# Reading a minibinder's interface with a rust fungus GH26 protein

The target was a GH26 domain-containing protein from Melampsora larici-populina, shown as modelled: MSTPSEIDLMWAPNSKFGHVDAVHGGYNQYWPGAHYVDIVGLSFYHYGGHARLNVVPQPGEALETMKYFADLFSIPNEYKPFVLAETGASYTRSKETGEPASGGASDYDIKYQWVQQVLSKEVAQAIPTLKALSWFEVKKNENAAGDTPIKSEDFRLFMGEGDIGKDTADFVASTDF

The starting design was a 63-residue minibinder: MEEVVVVIELDDDSYLYLAKLRGVINPNISTYIVKRKTSEGERYEVLFVWPEFEERILRLVRR

Predicted complex (target, then binder):
């Protein structure tokens, strides 16, 4: 018998494809097949809806999307490890004026509520194959798309300012997974 | 408060820096800072990993 492979193959689509074609399952048109995948991953962010509003996550937002994906590709395929390969929540401002996008939620509340969803005991229990997640720790400028102005999206959890970094660290240290 | 696990120079001015955050103590999850420098700049990630998957995820992060 040959030695086990040191290379894991990860398939990690963007969560937006989960709803592209309901007849074909959205994600399924991109699925390489269980034989070719060792780790199933997902790129999934909280952007405050289509218009990039500054709103807090809705209750159950993370669990709904993550469990839908895991129930399709992780659990039925011999409980393949599931990784939230990219995640984060952004606070959005106009790059030109510095004005926050509408919605009224604070940078802190948007991020902390997303942390509390993706790193919750509820999600970990509901999706026993969840093995890792990676937070996008970047502040970036988005190029204009259509008639939208250039926007600054701040995903920083630890590299930014304020108490969010400390409070996230305390939350993670105290959570019983 | 970082414990450096790996620094890999990739080529030219590119590198990977991976460090475990020792101030976040939880027996059921490890927290890492991942910093990647490329010609286009620096990208930071914070990685949260369950212990049974730690070796595998760190291999993925490295390449």
């Amino acid at each position: 018998m040959s030695t086990p492979s040191e290379i894991d193959l990860m398939w990690a689509p963007n969560s937006k494809f989960g709803h592209v074609d309901a007849v074909h399952g959205g994600y399924n048109q991109y699925w390489p097949g269980a034989h070719y995948v060792d780790i199933v991953g997902l790129s999934f962010y909280h952007y405050g809806g289509h218009a990039r509003l500054n709103v807090v996550p809705q209750p159950g937002e993370a669990l709904e999307t993550m469990k839908y994906f895991a129930d399709l590709f992780s659990i039925p395929n011999e409980y393949k490890p599931f990784v939230l390969a990219e995640t984060g929540a952004s606070y959005t401002r106009s790059k030109e004026t510095g004005e926050p996008a509408s919605g009224g939620a604070s940078d802190y509340d948007i991020k902390y509520q997303w942390v509390q969803q993706v790193l919750s005991k509820e999600v970990a229990q509901a999706i026993p194959t969840l093995k890792a997640l990676s937070w996008f720790e970047v502040k970036k400028n988005e190029n204009a798309a259509g008639d939208t102005p250039i926007k600054s999206e701040d995903f920083r959890l630890f590299m930014g300012e304020g108490d969010i970094g400390k409070d996230t660290a305390d939350f993670v240290a105290s959570t019983d997974f | 408060m970082e414990e450096v696990v790996v620094v890999i120079e990739l080529d030219d001015d590119s590198y990977l820096y991976l460090a475990k955050l020792r101030g976040v103590i939880n027996p059921n999850i490890s927290t890492y800072i991942v910093k990647r420098k490329t010609s286009e700049g620096e990208r930071y990630e914070v990685l949260f990993v369950w212990p049974e998957f730690e070796e595998r995820i760190l291999r993925l992060v490295r390449r």

The site centred on a target strand, Ala132 to Phe136, and its flanking loops. The binder laid its fourth strand alongside, making backbone hydrogen bonds to target Lys131, Leu133, Trp135 and Glu137. On one side, a binder loop reached target Ala169, Val172 and Phe177. On the other, the binder's helix and the loop before it met target Asp8, Ile39 and Val83.

Every structure and binding effect here came from computation, and none was measured. In each round, a script made substitutions in the template, the best design so far, which was replaced only when a variant outranked it.

## Round 1

We begin with arginine in place of Val24, methionine in place of Phe48 and arginine in place of Glu52. The predicted call was reduced binding.

Met48 preserved the phenylalanine's contacts, but Arg24 gave up valine's hold on target Ala169 and Val172. Arg52 lost the salt bridge to target Lys131, as one might expect when an acid turns basic. Those losses seemed the likelier causes.

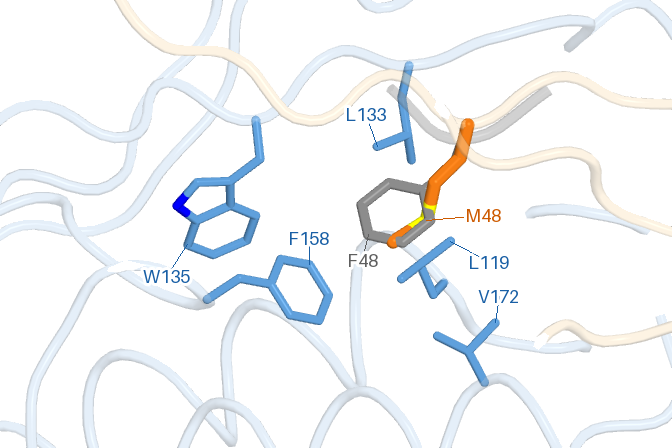
Methionine in place of Phe48, with the old side chain gray, the new one orange, and target Leu119, Leu133, Phe158 and Val172 blue. Here and below, any dashes link polar atoms that lie close in one sampled model; some don't hold up in repeat predictions, and the text doesn't count them.

## Round 2

The variant with glutamate in place of Val24, methionine in place of Phe53 and leucine in place of Ile57 was predicted to associate less readily than the template.

Glu24, like arginine, left the nonpolar patch at target Ala169 and Val172. Phe53 and Ile57 had both covered target Val83, and neither replacement reached it. Staying hydrophobic was apparently not enough without the matching shape.

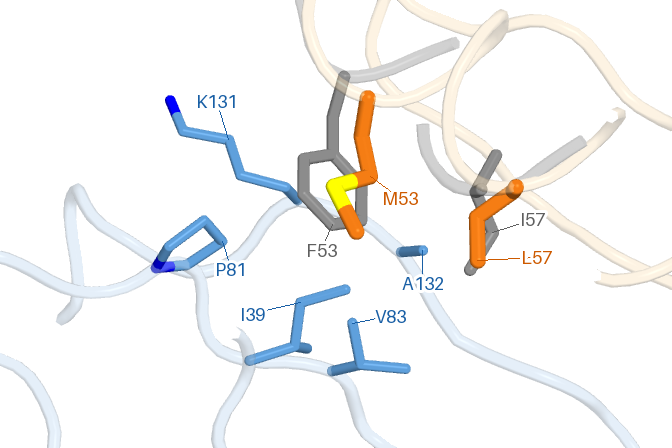
Methionine in place of Phe53 and leucine in place of Ile57, with target Ile39, Pro81, Val83 and Ala132.

## Round 3

With arginine in place of Asn26, threonine in place of Val49 and valine in place of Ile57, predicted affinity went sharply down.

Asn26 had hydrogen-bonded to the target backbone at Val172 and Thr175, whereas arginine found no lasting partner. Thr49 traded contact with target Ala132 for a bond to the backbone of target Lys131, and Val57 fell short of target Val83. The binder's pose also shifted, making blame hard to assign.

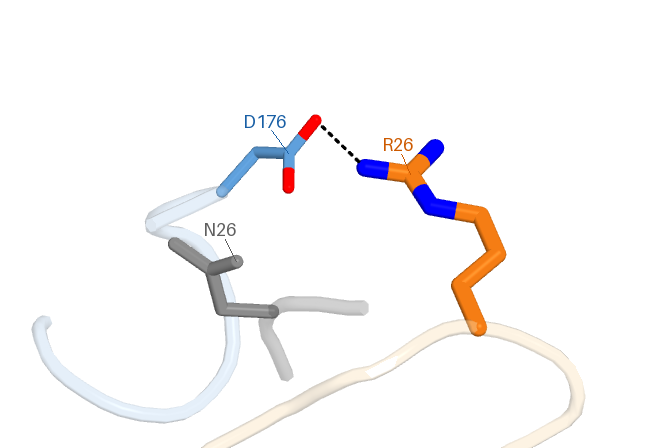
Arginine in place of Asn26 with target Asp176, the old binder overlaid on the new pose.

## Round 4

When the binder carried proline in place of Tyr44, asparagine in place of Glu45 and glutamine in place of Arg63, its predicted affinity rose. This variant became the template.

Pro44 kept the backbone bond to target Glu137 and added contact with target Val138. Glu45 had bonded only to target Ser134, while Asn45 also engaged target Glu86 and the backbone of Trp135. An amide can donate hydrogen bonds to an acid that glutamate would repel, which may have helped. Gln63, unlike the unengaged arginine, rested against target Ile7 and bonded to the backbone of target Asp8. Any of the three could have contributed.

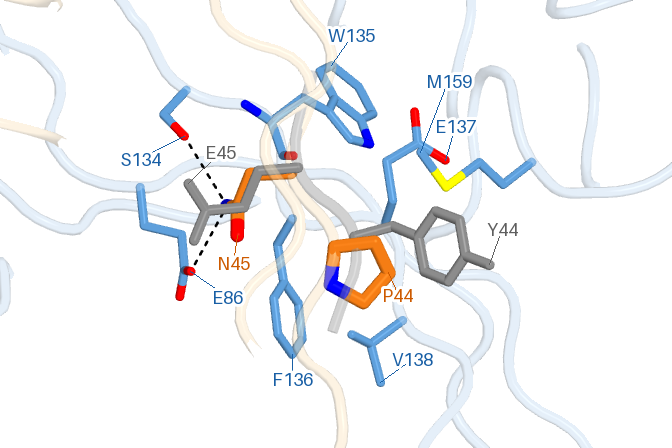
Proline in place of Tyr44 and asparagine in place of Glu45, with target Glu86, Ser134, Trp135, Glu137 and Val138.

## Round 5

Consider lysine in place of Arg43, glutamine in place of Leu47 and phenylalanine in place of Arg59. The prediction was a looser complex.

Lys43 kept the charge but lost the salt bridge to target Glu86 and the contact with target Phe136, suggesting that arginine's reach and flat tip mattered. Gln47 settled against target Ser134, while Phe59 left target Glu6 and only grazed target Met10.

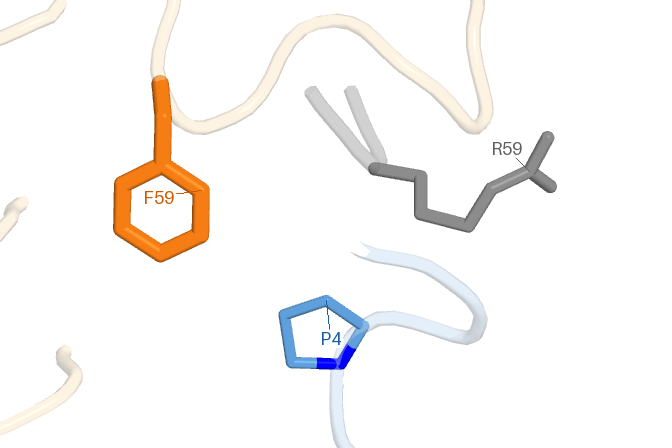
Phenylalanine in place of Arg59 with target Pro4, the old binder overlaid on the new pose.

## Round 6

Next came serine in place of Asn26, glutamine in place of Asn45 and arginine in place of Gln63. The computed verdict was weaker binding.

Ser26 touched target Val172 without making asparagine's backbone bonds. Gln45, just one carbon longer than asparagine, retained only the bond to target Ser134, so length seemed to matter alongside chemistry. Arg63 still bonded to target Asp8's backbone but lost target Ile7.

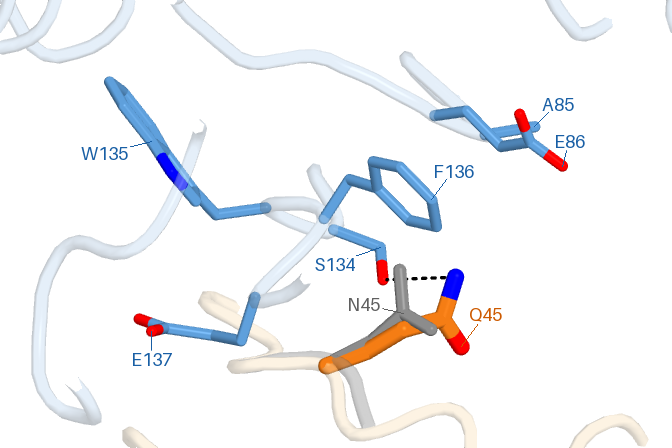
Glutamine in place of Asn45, with target Glu86, Ser134 and Trp135.

## Round 7

A binder with leucine in place of Val24, isoleucine in place of Val49 and glutamate in place of Arg56 bound less readily than the template in the model.

Leu24 exchanged target Val172 for Phe158, and Ile49 stayed on target Ala132. The clearest suspect was in the binder's helix, where Glu56 turned a salt bridge with target Asp8 into a meeting of negative charges.

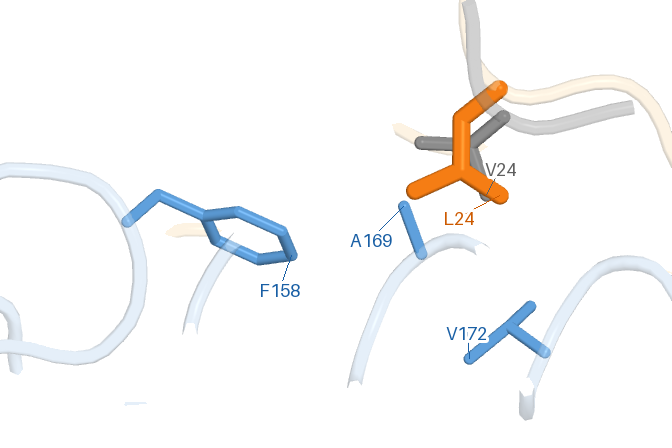
Leucine in place of Val24, with target Phe158, Ala169 and Val172.

## Round 8

For lysine in place of Arg59, methionine in place of Leu60 and histidine in place of Gln63, the affinity prediction pointed down.

Lys59 bonded to the backbone of target Glu6, and Met60 reached target Ile39 as well as Met10. His63 stayed against target Ile7 but dropped the bond to target Asp8's backbone. That loss may have outweighed the gains, though the contacts did not settle it.

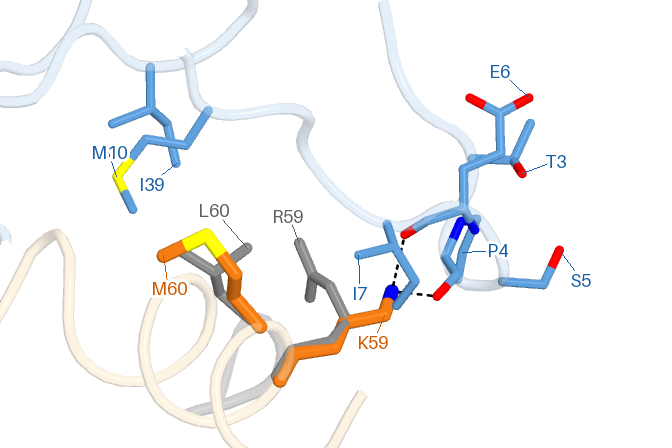
Lysine in place of Arg59 and methionine in place of Leu60, with target Glu6, Ile7, Met10 and Ile39.

## Round 9

Once the binder had leucine in place of Ile29, leucine in place of Arg56 and phenylalanine in place of Ile57, its computed affinity fell.

Leu29 remained on target Phe177. Leu56 lay against target Asp8 and Ile39 but could offer no salt bridge. Phe57 lost target Ala132, perhaps because a ring fitted poorly there, and binder Val24 slipped off its patch.

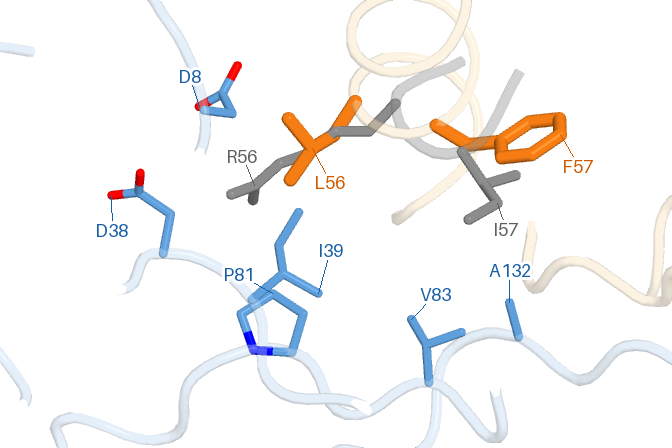
Leucine in place of Arg56 and phenylalanine in place of Ile57, with target Asp8, Ile39, Val83 and Ala132.

## Round 10

Now take phenylalanine in place of Val46, isoleucine in place of Phe53 and lysine in place of Ile57. This complex was expected to be far looser than the template's.

Phe46 kept its strand pairing and added target Met159. Ile53, however, abandoned target Ile39, Pro81 and Val83, and Lys57 left target Ala132. Uncovering that hydrophobic surface plausibly explained much of the drop.

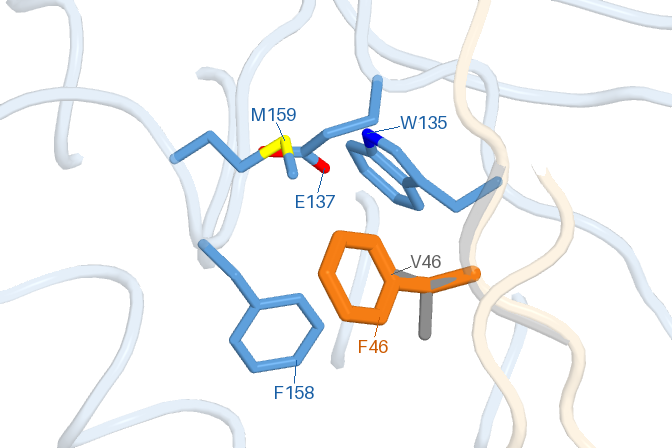
Phenylalanine in place of Val46, with target Trp135, Glu137, Phe158 and Met159.

## Round 11

This round tested lysine in place of Ile33, arginine in place of Pro44 and alanine in place of Glu52. The predicted call was greatly reduced binding.

Lys33 still touched target Met159, while Arg44 lost target Val138 and Ala52 lost the salt bridge to target Lys131. Far along the interface, binder Gln63 also let go. These scattered losses did not clearly explain so large a fall.

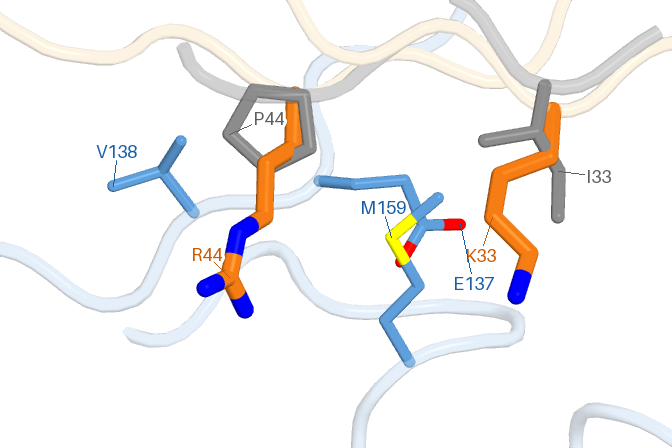
Arginine in place of Pro44 and lysine in place of Ile33, with target Glu137, Val138 and Met159.

## Round 12

The variant with isoleucine in place of Val24, valine in place of Ile29 and histidine in place of Arg59 was modelled as associating less readily.

Ile24 kept valine's partners and added target Phe158, Val29 stayed on target Phe177, and His59 gained a bond to target Glu6's backbone. The contacts offered no explanation for the result.

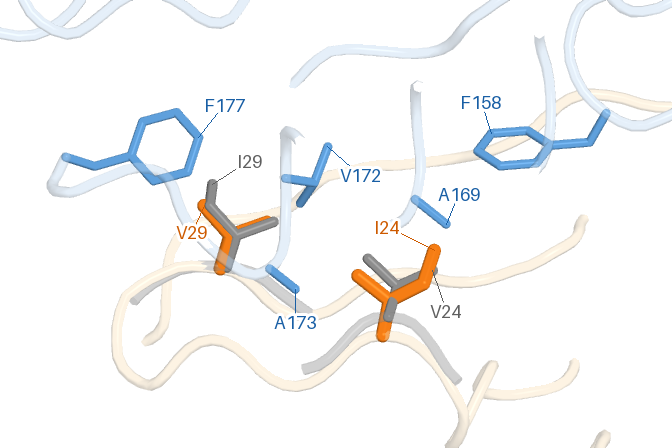
Isoleucine in place of Val24 and valine in place of Ile29, with target Phe158, Ala169, Val172 and Phe177.

## Round 13

With glutamine in place of Arg56, leucine in place of Ile57 and glutamine in place of Leu60, predicted affinity moved down.

Gln56 reduced the salt bridge with target Asp8 to a hydrogen bond, and Leu57 lost target Ala132. Gln60 left target Met10 to bond with the target backbone at Glu6 and Asp8. The new polar bonds apparently did not repay the lost charge pairing and nonpolar contact.

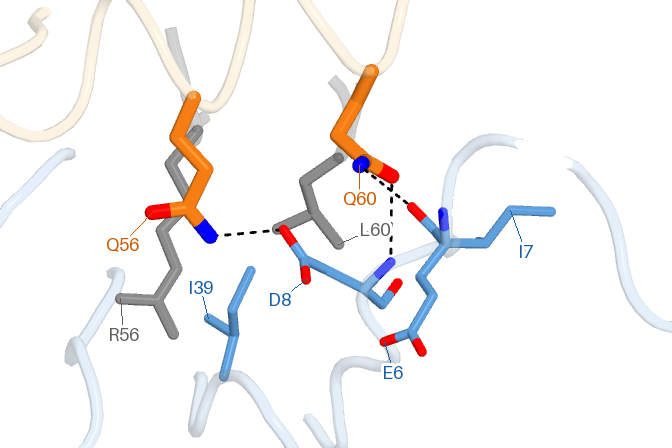
Glutamine in place of both Leu60 and Arg56, with target Glu6, Ile7, Asp8 and Ile39, the old binder overlaid on the new pose.

## Round 14

Given serine in place of Asn26, tyrosine in place of Pro44 and leucine in place of Val49, the binder's expected affinity declined.

Ser26 again missed asparagine's backbone bonds. The restored Tyr44 held target Glu137 and Met159 but lost Val138. Leu49 only brushed target Ala132, perhaps fitting that spot less snugly than compact valine.

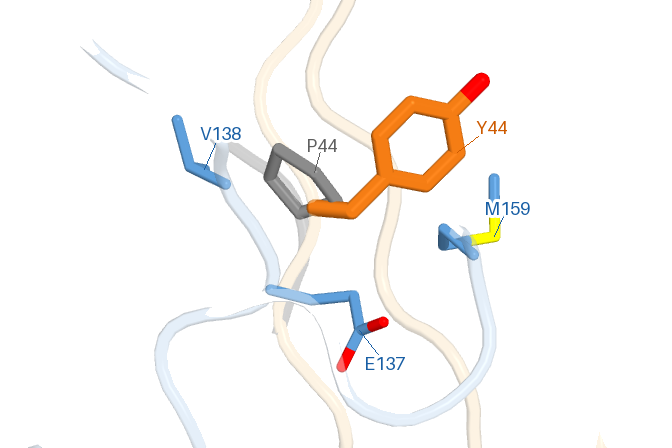
Tyrosine in place of Pro44, with target Glu137, Val138 and Met159.

## Round 15

Here we had threonine in place of Ile25, leucine in place of Arg43 and isoleucine in place of Glu52. The model pointed to a looser complex.

Position 25 stayed at the fringe of the interface. Leu43 lost target Glu86 and Phe136, and Ile52 lost target Lys131. Removing both salt bridges was the likeliest cost.

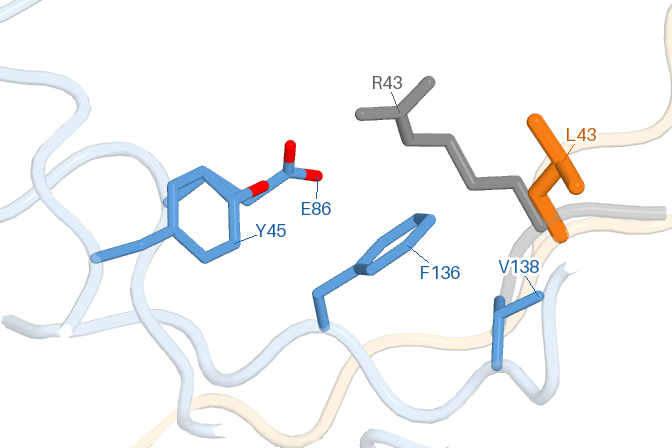
Leucine in place of Arg43, with target Glu86, Phe136 and Val138.

## Round 16

We then looked at glutamine in place of Asn26, alanine in place of Phe48 and tyrosine in place of Arg59. The computed verdict was much weaker binding.

Ala48 kept its backbone bond to target Leu133 but could not reach target Leu119 or Phe158, probably leaving a hydrophobic pocket unfilled. Gln26 made no persistent contact, and neighbouring binder Val24 came away too. Tyr59 stayed beside target Glu6.

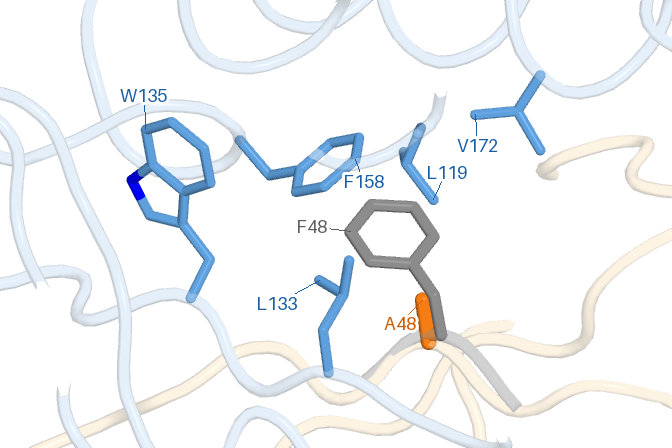
Alanine in place of Phe48, with target Leu119, Leu133 and Phe158.

## Round 17

A binder with lysine in place of Glu9, isoleucine in place of Lys37 and leucine in place of Trp50 was predicted to associate more readily, and it became the template.

Positions 9 and 37 had no steady target contact before or after. Leu50 kept its contact and backbone bond with target Lys131 but shed tryptophan's contacts with target Leu130, Ala132 and Phe177. Binder Ile57 moved from target Ala132 to Val83. The contacts did not explain the gain, which might have arisen within the binder's own fold.

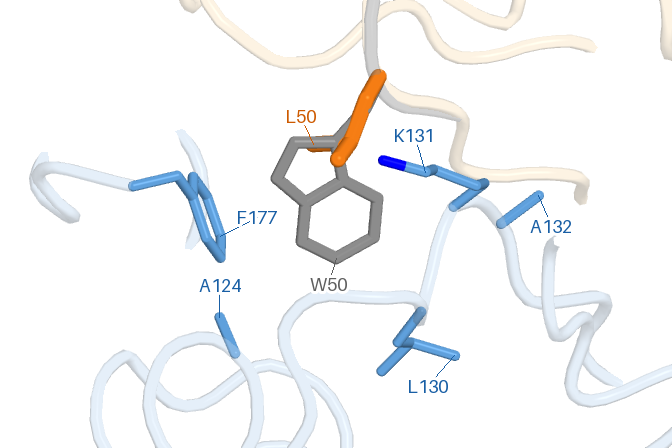
Leucine in place of Trp50, with target Leu130, Lys131, Ala132 and Phe177.

## What the target wanted

The best design combined the substitutions of rounds 4 and 17, outranked the start and had a confidently predicted interface: MEEVVVVIKLDDDSYLYLAKLRGVINPNISTYIVKRITSEGERPNVLFVLPEFEERILRLVRQ

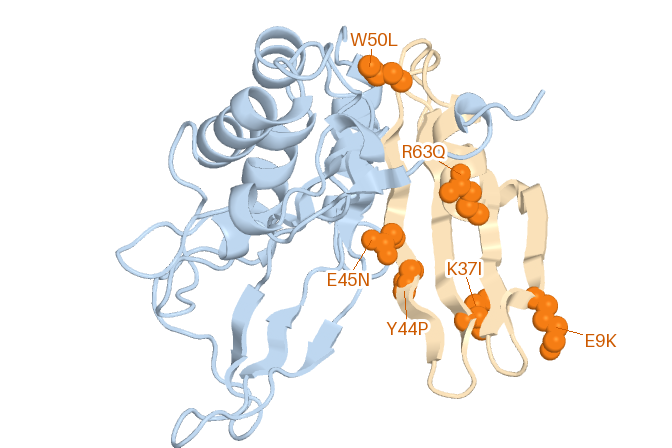
The final complex, with the target pale blue, the binder pale orange and side chains that differ from the start as orange spheres.

Substitutions always came in threes, so preferences at single positions remain inferences. The predictions favored a strand paired with the target from Lys131 to Glu137, with proline at binder position 44 and a short amide at 45 for target Glu86, Ser134 and Trp135.

Around that strand, they favored large hydrophobic side chains at binder positions 48, facing target Leu119 and Phe158, and 53, facing target Ile39, Pro81 and Val83. Valine suited binder positions 24, 46 and 49, isoleucine suited 57, and leucine sufficed at 50. Among the binder's polar residues, Asn26 and Gln63 engaged the target backbone, Glu52 paired with target Lys131, and Arg56 with target Asp8. Binder Arg43 lay against target Phe136, although its salt bridge was absent from the final model.

The predictions argued against putting charges at 24 or 57, shrinking 48 or 53, resizing the asparagines at 26 and 45, and removing or reversing the charges at 52 and 56.